Replacing side chains in a minibinder against a DUF4142 protein

A methionine on one of the target's helices sits at the centre of this binding site, with small and polar residues around it and a proline-containing loop alongside. The target is a bacterial DUF4142 domain-containing protein, and the binder is a three-helix miniprotein of 67 residues. Every structure and every verdict on binding here comes from computation, not measurement.

Target sequence: MSRSFPTRASLAAALLAAGLVTAQAQPAPTTTTPSATTPTTAANSGSSGTASGSNATSGAARGAAVPAADRRFVEKAAMGGMAEVELGRLAQQKAQNDQVKQFGQRMVDDHSRANSELMQIATGKGMQPPTTLDKKAQSDRAKLEKLSGADFDRQYMAHMLADHKKDIAEFQKEAKSGRDADIKAFAAKTLPTLQDHLKLAQTTHAAVRGGAKGNAKH

Starting binder sequence: MSKETQEAYLKLWELAGLHKKAMKGDPEARREYYELRRELYRKFEEHGPYPGAERFIRRLDEELAAQ

A model of the two together, with the target as the first chain:
Amino acid sequence: MSRSFPTRASLAAALLAAGLVTAQAQPAPTTTTPSATTPTTAANSGSSGTASGSNATSGAARGAAVPAADRRFVEKAAMGGMAEVELGRLAQQKAQNDQVKQFGQRMVDDHSRANSELMQIATGKGMQPPTTLDKKAQSDRAKLEKLSGADFDRQYMAHMLADHKKDIAEFQKEAKSGRDADIKAFAAKTLPTLQDHLKLAQTTHAAVRGGAKGNAKH
Amino acid sequence: MSKETQEAYLKLWELAGLHKKAMKGDPEARREYYELRRELYRKFEEHGPYPGAERFIRRLDEELAAQ
Repeated sequence: MSRSFPTRASLAAALLAAGLVTAQAQPAPTTTTPSATTPTTAANSGSSGTASGSNATSGAARGAAVPAADRRFVEKAAMGGMAEVELGRLAQQKAQNDQVKQFGQRMVDDHSRANSELMQIATGKGMQPPTTLDKKAQSDRAKLEKLSGADFDRQYMAHMLADHKKDIAEFQKEAKSGRDADIKAFAAKTLPTLQDHLKLAQTTHAAVRGGAKGNAKH
Repeated sequence: MSKETQEAYLKLWELAGLHKKAMKGDPEARREYYELRRELYRKFEEHGPYPGAERFIRRLDEELAAQ
């Protein structure tokens, strides 16, 4: 990940997390094998793209075909992942404690990777995840932005601890009960990472709770 | 997923955000939308395929055009 300074490219700085996940491994599942019925038109449909390449039969129908509970999971996971990246960057900038800074970097790296995987799934299924933080997440971010030093470290880690406990519960539920195979697999694949984050958050939070900065005594 | 593929899908997510702002009448977001869209199509030519990405963008384009 290159160390770029925000120079004026406000657009790119926000989401240019480096990352890696293979998206194009599966152009095919949708094709189902497709296709007993594909009379070849499918064979050149993408290329025939005479405008009907974007025929609504695929995109819109696919988004609507995802069961509602799986769709709600995608929306929550996208919101949470976006928030974790933003708050992780905030911690890289504001945290006083080096372990908290490293935790923030880990949040940016791991959640950007998970976010790109989720976007690949959403794109393939005709879904549009949320693109802005909701009011609660915005409020939480604003409160953290006003803190500094040890107060920031403690409150950021407490927030991360609570968020990861909640996220783990949601990912466990989807991994167990999800009906869409791709979304269920995403939840199952991501869950160990969230569990590692929680353990790291517990350790890091404990490290900053004992630290008072500046023992001014008379 | 390769680093290039991850970057492309994160940029596609950014494009969706610009699209929502442009749909609300933000002219700067509309201009940035078409700039990023152009960059994404160049990426698709160089590194494709990206399953679903072009279809996703066409849907966004159609929504903007219907305004």

The methionine is the target's Met119. In the starting model it meets four binder side chains: Tyr9, Leu12 and Trp13 from the first helix, and Phe56 from the third. Trp13 also reaches the target's Ala78, Met82, Asn115, Pro129 and Thr131, and donates a hydrogen bond to the backbone of Pro130. The binder's Met1, Gln6 and Leu10 lie along the target helix around Ser116. Each design below makes one or two replacements in the incumbent, the best binder so far, and is compared with it.

Design 1. Tyr9→Gln is predicted to impair binding severely. In the incumbent, the tyrosine ring lies against the target's Ser116, Met119 and Gln120. With glutamine, the model cannot place the binder with confidence, so there are no reliable new contacts to describe. A plausible reading is that this stretch of helix needs a broad, largely nonpolar cover that a flexible amide cannot supply.

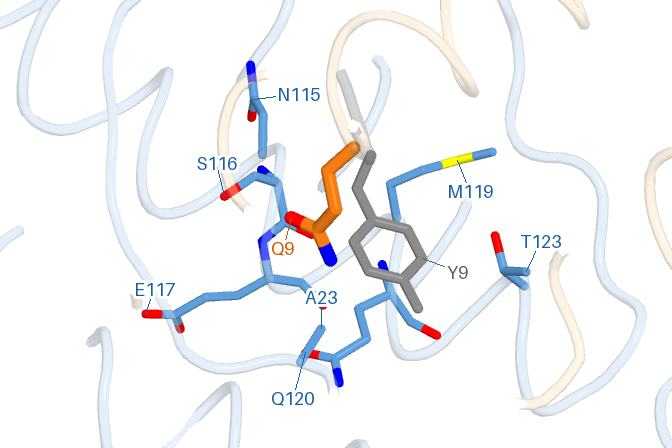
Tyr9→Gln is overlaid on the incumbent's pose near the target's Ser116, Met119 and Gln120, with the old side chain in gray, the new one in orange and target residues in blue. Throughout, dashed lines are the polar contacts of just the one model drawn; a bond that most other predictions lack is treated as absent in the text.

Design 2. If Gly17→Ser is introduced, the predicted verdict is a large impairment. Gly17, in the first helix, only grazes the target's Thr131. Serine makes no lasting contact, and the binder docks differently. There may be little room for a side chain so close to the target loop, although the contacts do not establish a clash.

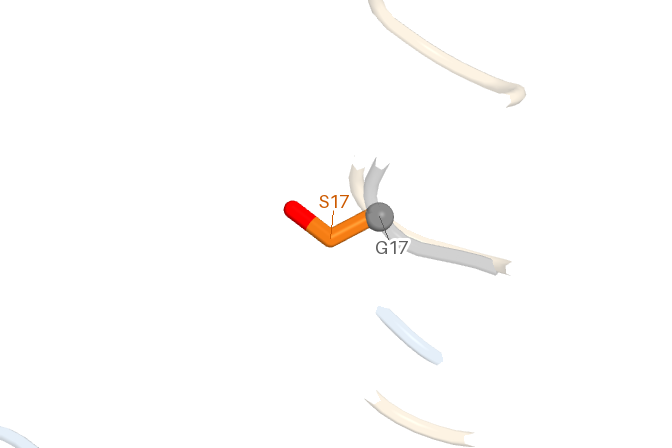
Gly17→Ser is shown with no target residue close enough to draw.

Design 3. With Pro27→Glu, predicted binding is about equal to the incumbent's. Neither side chain at this position in the second helix holds a contact with the target. The binder moves somewhat, but the added charge has no partner and brings no evident benefit, so proline stays.

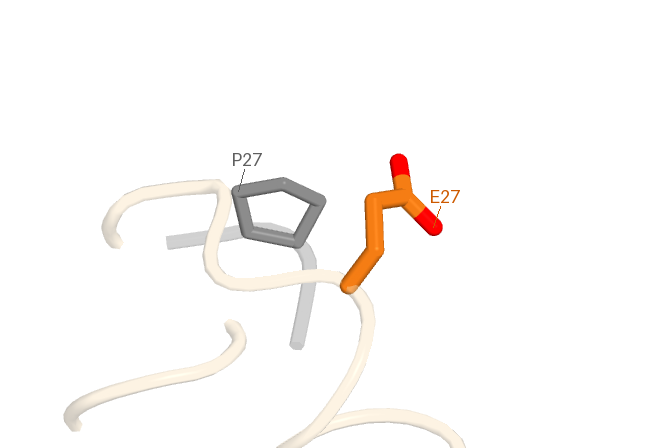
Pro27→Glu is shown without any nearby target residue.

Design 4. Ser2→Trp is expected to weaken binding a great deal. Position 2 lies in the loop before the binder's first helix, and neither serine nor tryptophan engages the target consistently. The binder adopts another pose, for reasons the contacts at this position do not reveal.

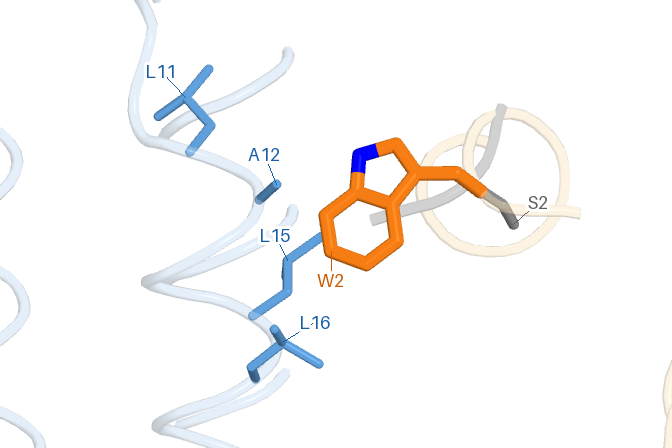
Ser2→Trp is shown near the target's Leu11, Ala12, Leu15 and Leu16.

Design 5. If His47→Tyr and Tyr50→Phe are introduced together, the expected result is no real change in binding. Position 47 is in the second helix and position 50 in the loop after it. Both are clear of the target before and after, so exchanging their rings adds nothing to the interface, even though the pose shifts.

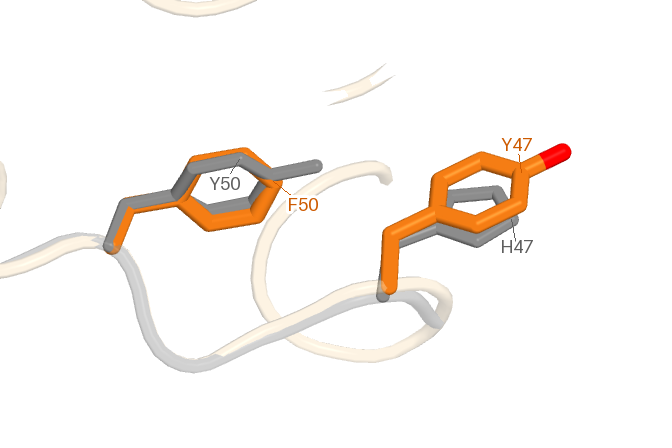
His47→Tyr and Tyr50→Phe are shown, with the target too distant to appear.

Design 6. For Tyr9→His, the modelled binding is far worse than the incumbent's. As with glutamine, no trustworthy pose emerges to replace the one in which tyrosine covers the target's Ser116, Met119 and Gln120. Histidine is aromatic, but smaller and more polar. Taken together, the two replacements suggest that the size and nonpolar face of the tyrosine ring matter here.

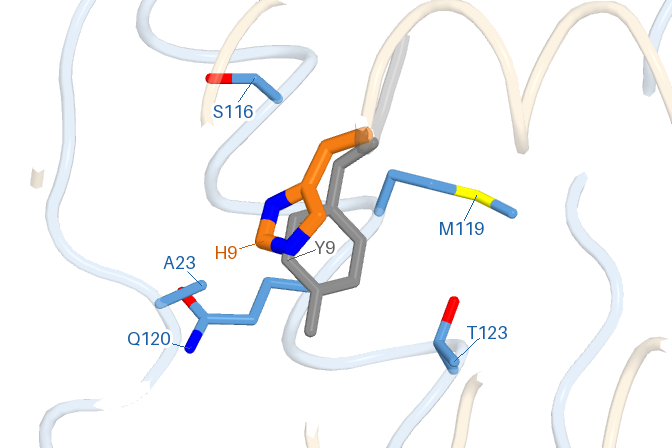
Tyr9→His is overlaid on the incumbent's pose beside the target's Ser116, Met119, Gln120 and Thr123.

Design 7. Phe44→Lys with Tyr50→Phe is predicted to impair binding badly. Neither position, in the second helix or the following loop, has a stable target contact in either form, yet the binder docks differently. Tyr50→Phe is tolerated in design 5, but its partner there is different, so the loss cannot safely be assigned to the lysine alone.

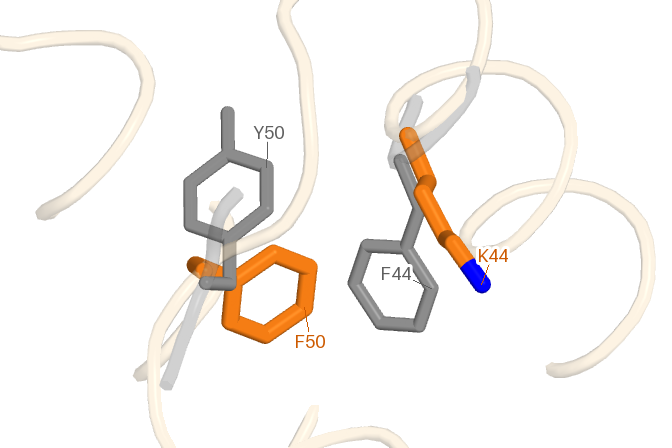
Phe44→Lys and Tyr50→Phe are shown with no target residue in range.

Design 8. If Gln6→Ser and Phe56→Leu are introduced, the forecast is much weaker binding. Gln6 rests on the target's Arg113 and Ser116, whereas serine makes just a hydrogen bond to Ser116. Phe56 spans the target's Met119, Thr123 and Gln128, whereas leucine keeps only Thr123. As the pose shifts, the binder's Leu12 also loses Met119. Both new side chains are smaller, and one hydrogen bond apparently cannot repay the lost packing, though the share of each replacement is unknown.

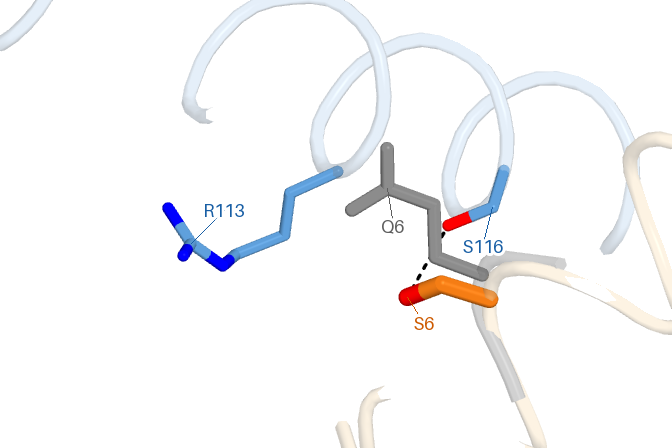
Gln6→Ser is shown beside the target's Arg113 and Ser116.

Design 9. With Glu7→Gly and Leu60→Phe, predicted binding falls far below the incumbent's. Glu7, in the first helix, brushes the target's Leu16, and Leu60, in the third, brushes its Gln128. Both light contacts vanish, and the binder takes a different pose. Glycine may loosen the helix, or the larger ring may disturb the binder's packing, but this pair cannot separate those possibilities.

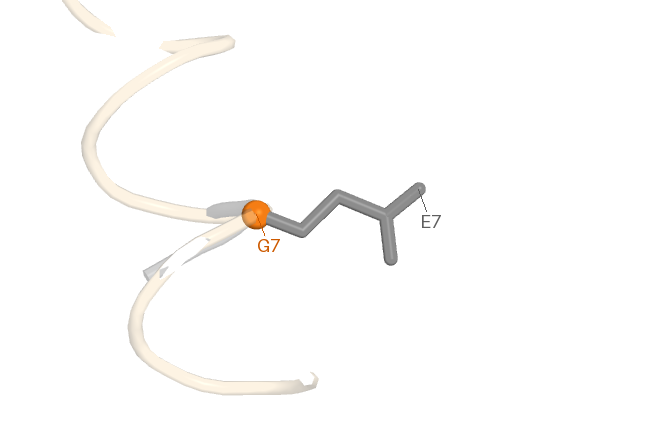
Glu7→Gly is shown with no target residue near enough to include.

Design 10. Lys43→Met with Phe44→Lys is predicted to improve binding. These neighbours in the second helix make no persistent target contact before or after, so direct contacts do not explain the gain. The pose shifts, perhaps through a change in how the binder's helices settle together. Since Phe44→Lys also appears in design 7, with the opposite outcome, the credit belongs to the pair. Both replacements are carried forward in the new incumbent.

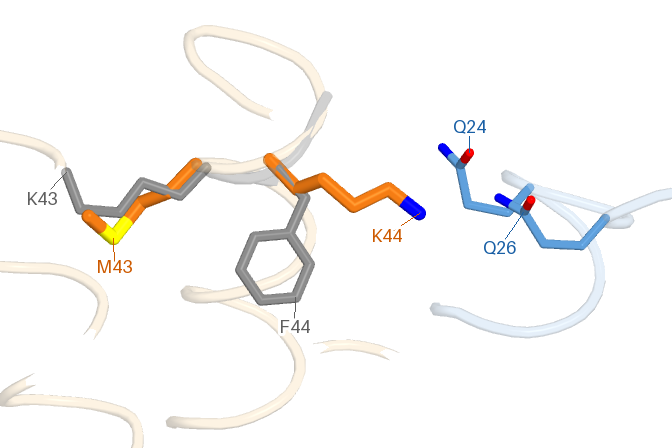
Lys43→Met and Phe44→Lys are shown with the target's Gln24 and Gln26.

Design 11. If Leu10→Trp and Lys20→Ala are introduced, the computed verdict is a severe impairment. In the incumbent, Leu10 fits against the target's Ser112, Asn115 and Ser116, while Lys20 just reaches its Pro130 and Thr131. The variant docks differently: Trp10 lies on the target's Met79, Met82, Pro129 and Pro130, and Ala20 skims its Thr123. The new tryptophan thus occupies part of the surface that Trp13 uses in the starting model. Its contacts look attractive, but seem to come at the expense of the established arrangement.

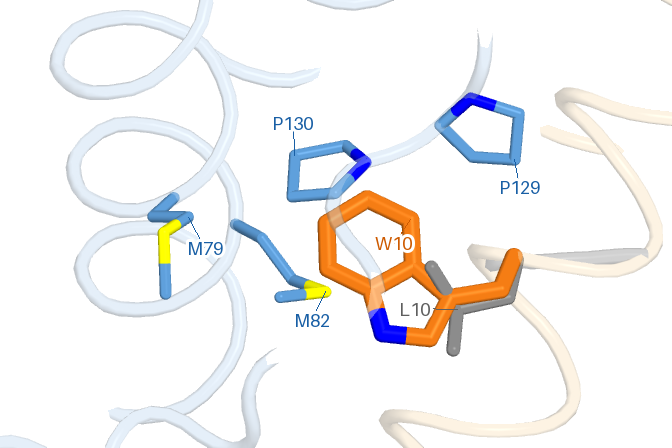
Leu10→Trp is shown among the target's Met79, Met82, Pro129 and Pro130.

Design 12. For Leu10→Tyr with Arg42→Glu, predicted binding is much poorer than the incumbent's. Leucine's packing on the target's Ser112, Asn115 and Ser116 gives way to glancing contacts with Arg89 and Ser116. Position 42, in the second helix, stays off the target. In the shifted pose, the binder's Gln6 gains a backbone hydrogen bond with the target's Ser116, but Trp13 loses the target's Pro129. Position 10 may be poorly suited to large rings, although each ring tried there comes with a second replacement.

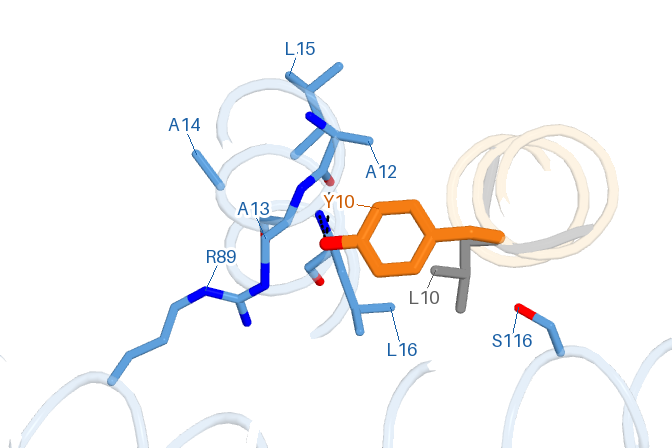
Leu10→Tyr is shown with target residues including Leu16, Arg89 and Ser116.

Design 13. Lys3→Arg with Ala16→Tyr is expected to make little difference to binding. Both are in the first helix, where position 3 remains out of contact. Ala16 only grazes the target's Thr131, while tyrosine lies across Gln128, Pro129 and Thr131, and the binder's Lys20 now packs against Thr131 too. However, the pose shifts so that Trp13 loses the target's Pro129 and Phe56 loses its Gln128. The ring appears to take over its neighbours' contacts, leaving no net gain. Neither replacement is kept.

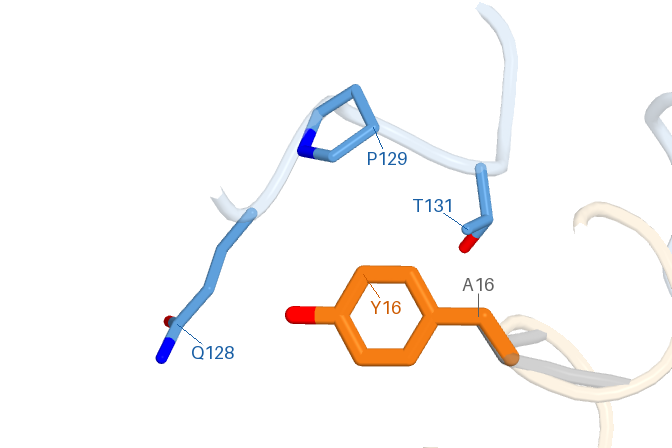
Ala16→Tyr is shown against the target's Gln128, Pro129 and Thr131.

Design 14. If Ala16→Val is introduced, the predicted verdict is improvement. Where alanine hardly reaches the target's Thr131, valine packs against both Gln128 and Thr131. A shift in pose brings further gains: the binder's Tyr9 reaches the target's Thr123, Phe56 reaches its Gly126, and Lys20 forms a hydrogen bond to the backbone of its Pro129. Valine seems large enough to fill the space beside the loop, yet compact enough to avoid the displacement seen with tyrosine. It joins Met43 and Lys44 in the incumbent.

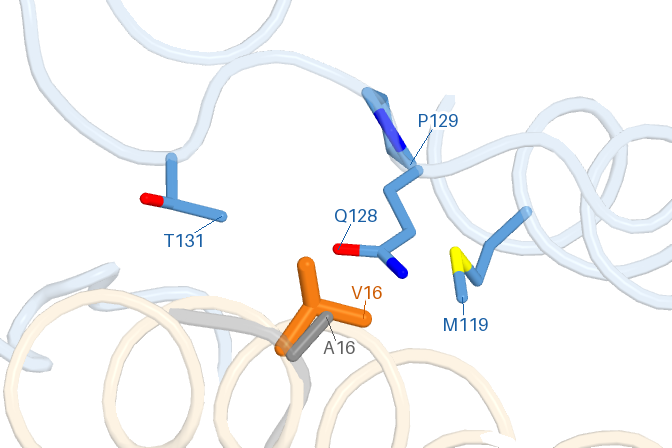
Ala16→Val is shown near the target's Met119, Gln128, Pro129 and Thr131.

Design 15. With Leu12→Tyr and Lys20→Glu, modelled binding is far weaker than the incumbent's. Leu12 sits against the target's Met119 and Thr123, but tyrosine retains only a faint contact with Met119. Glu20 makes a hydrogen bond to the target's Thr131 in place of lysine's bond to the Pro129 backbone, since a carboxylate cannot donate to a backbone carbonyl. The pose shifts, and Tyr9 loses the target's Thr123. Poorer packing at the centre, the exchanged hydrogen bond or both could account for the drop.

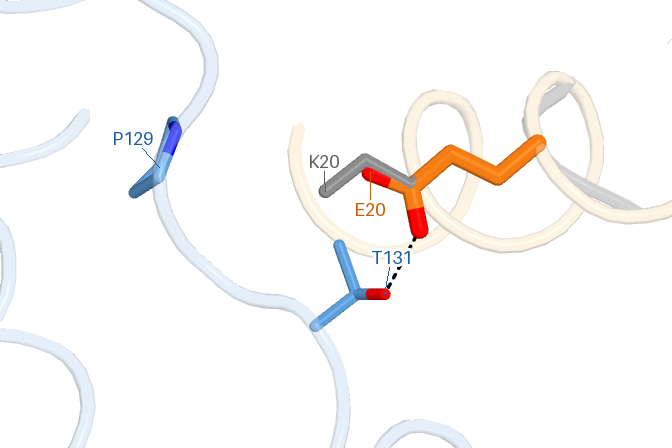
Lys20→Glu is shown beside the target's Pro129 and Thr131.

Design 16. Glu14→Tyr with Glu28→Phe is predicted to leave binding about where it is. Neither glutamate has a regular partner on the target. Tyr14, in the first helix, brushes the target's Leu15, Ala18 and Leu20, while Phe28, in the second, finds no partner. The pose moves, but these light contacts outside the main site seem to add little, and the incumbent stands.

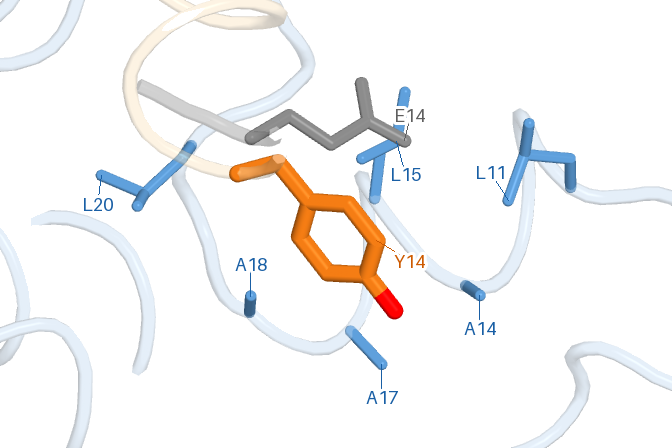
Glu14→Tyr is shown near the target's Leu15, Ala18 and Leu20.

Design 17. If Ser2→Leu and Glu32→His are introduced, the expected verdict is impairment. Position 2 stays free of the target. Glu32, in the second helix, rests against the target's Ser10, and histidine loses that contact as the pose shifts. This loss may matter, but so may the leucine, given that another hydrophobic residue at position 2 fares poorly in design 4.

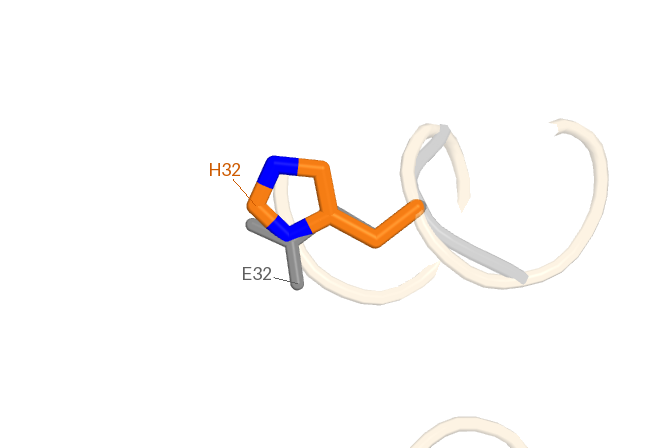
Glu32→His is shown with no target residue close enough to appear.

Design 18. For Ser2→Arg, predicted binding roughly matches the incumbent's. Like serine, arginine forms no lasting target contact, although the pose shifts. Its tolerance suggests that size alone is not the difficulty with tryptophan here, and that this position may prefer a polar side chain. Serine is retained.

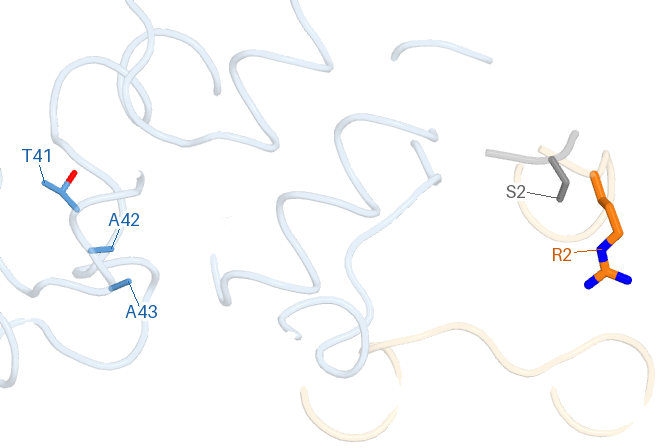
Ser2→Arg is shown near the target's Thr41, Ala42 and Ala43.

The best binder overall is design 14, which carries Ala16→Val, Lys43→Met and Phe44→Lys. It is predicted to bind far better than the starting design, and its interface is modelled with confidence.

Final binder sequence: MSKETQEAYLKLWELVGLHKKAMKGDPEARREYYELRRELYRMKEEHGPYPGAERFIRRLDEELAAQ

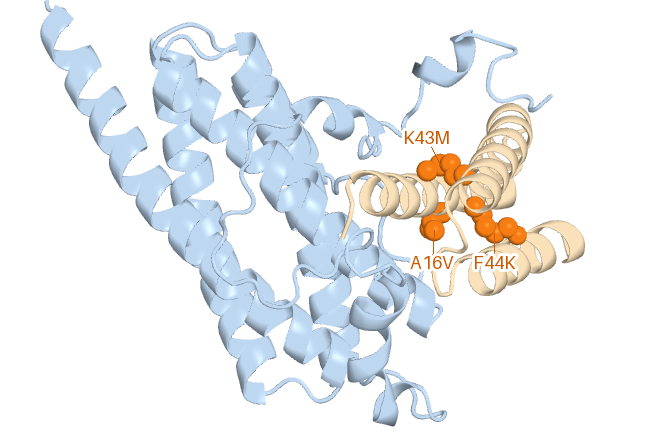
The final complex shows the target in pale blue and the binder in pale orange, with the side chains that differ from the start as orange spheres.

The predictions favor a binder that covers the target's Met119 and Thr123 with nonpolar side chains while holding the adjacent loop, from Gly126 to Thr131. Tyr9 has the clearest support, as both smaller, more polar replacements lose a confident pose. Trp13 bridges the target's helices and loop in the models, though it is never replaced. Leu10, Leu12 and Phe56 complete the packing, with Gln6 at the edge, but the evidence for these comes from paired replacements. Beside the loop, the models prefer a compact branched residue at binder position 16, glycine over serine at 17, and a hydrogen-bond donor such as lysine at 20. They also prefer Met43 and Lys44 together, for reasons the contacts leave open.

The predictions argue against shrinking the aromatic side chains at binder positions 9 and 56, putting large rings at 10 or 12, and making position 2 hydrophobic. Rings added away from the main site bring no predicted gain. The contacts that pay best in these models are those added while the neighbouring side chains keep their own.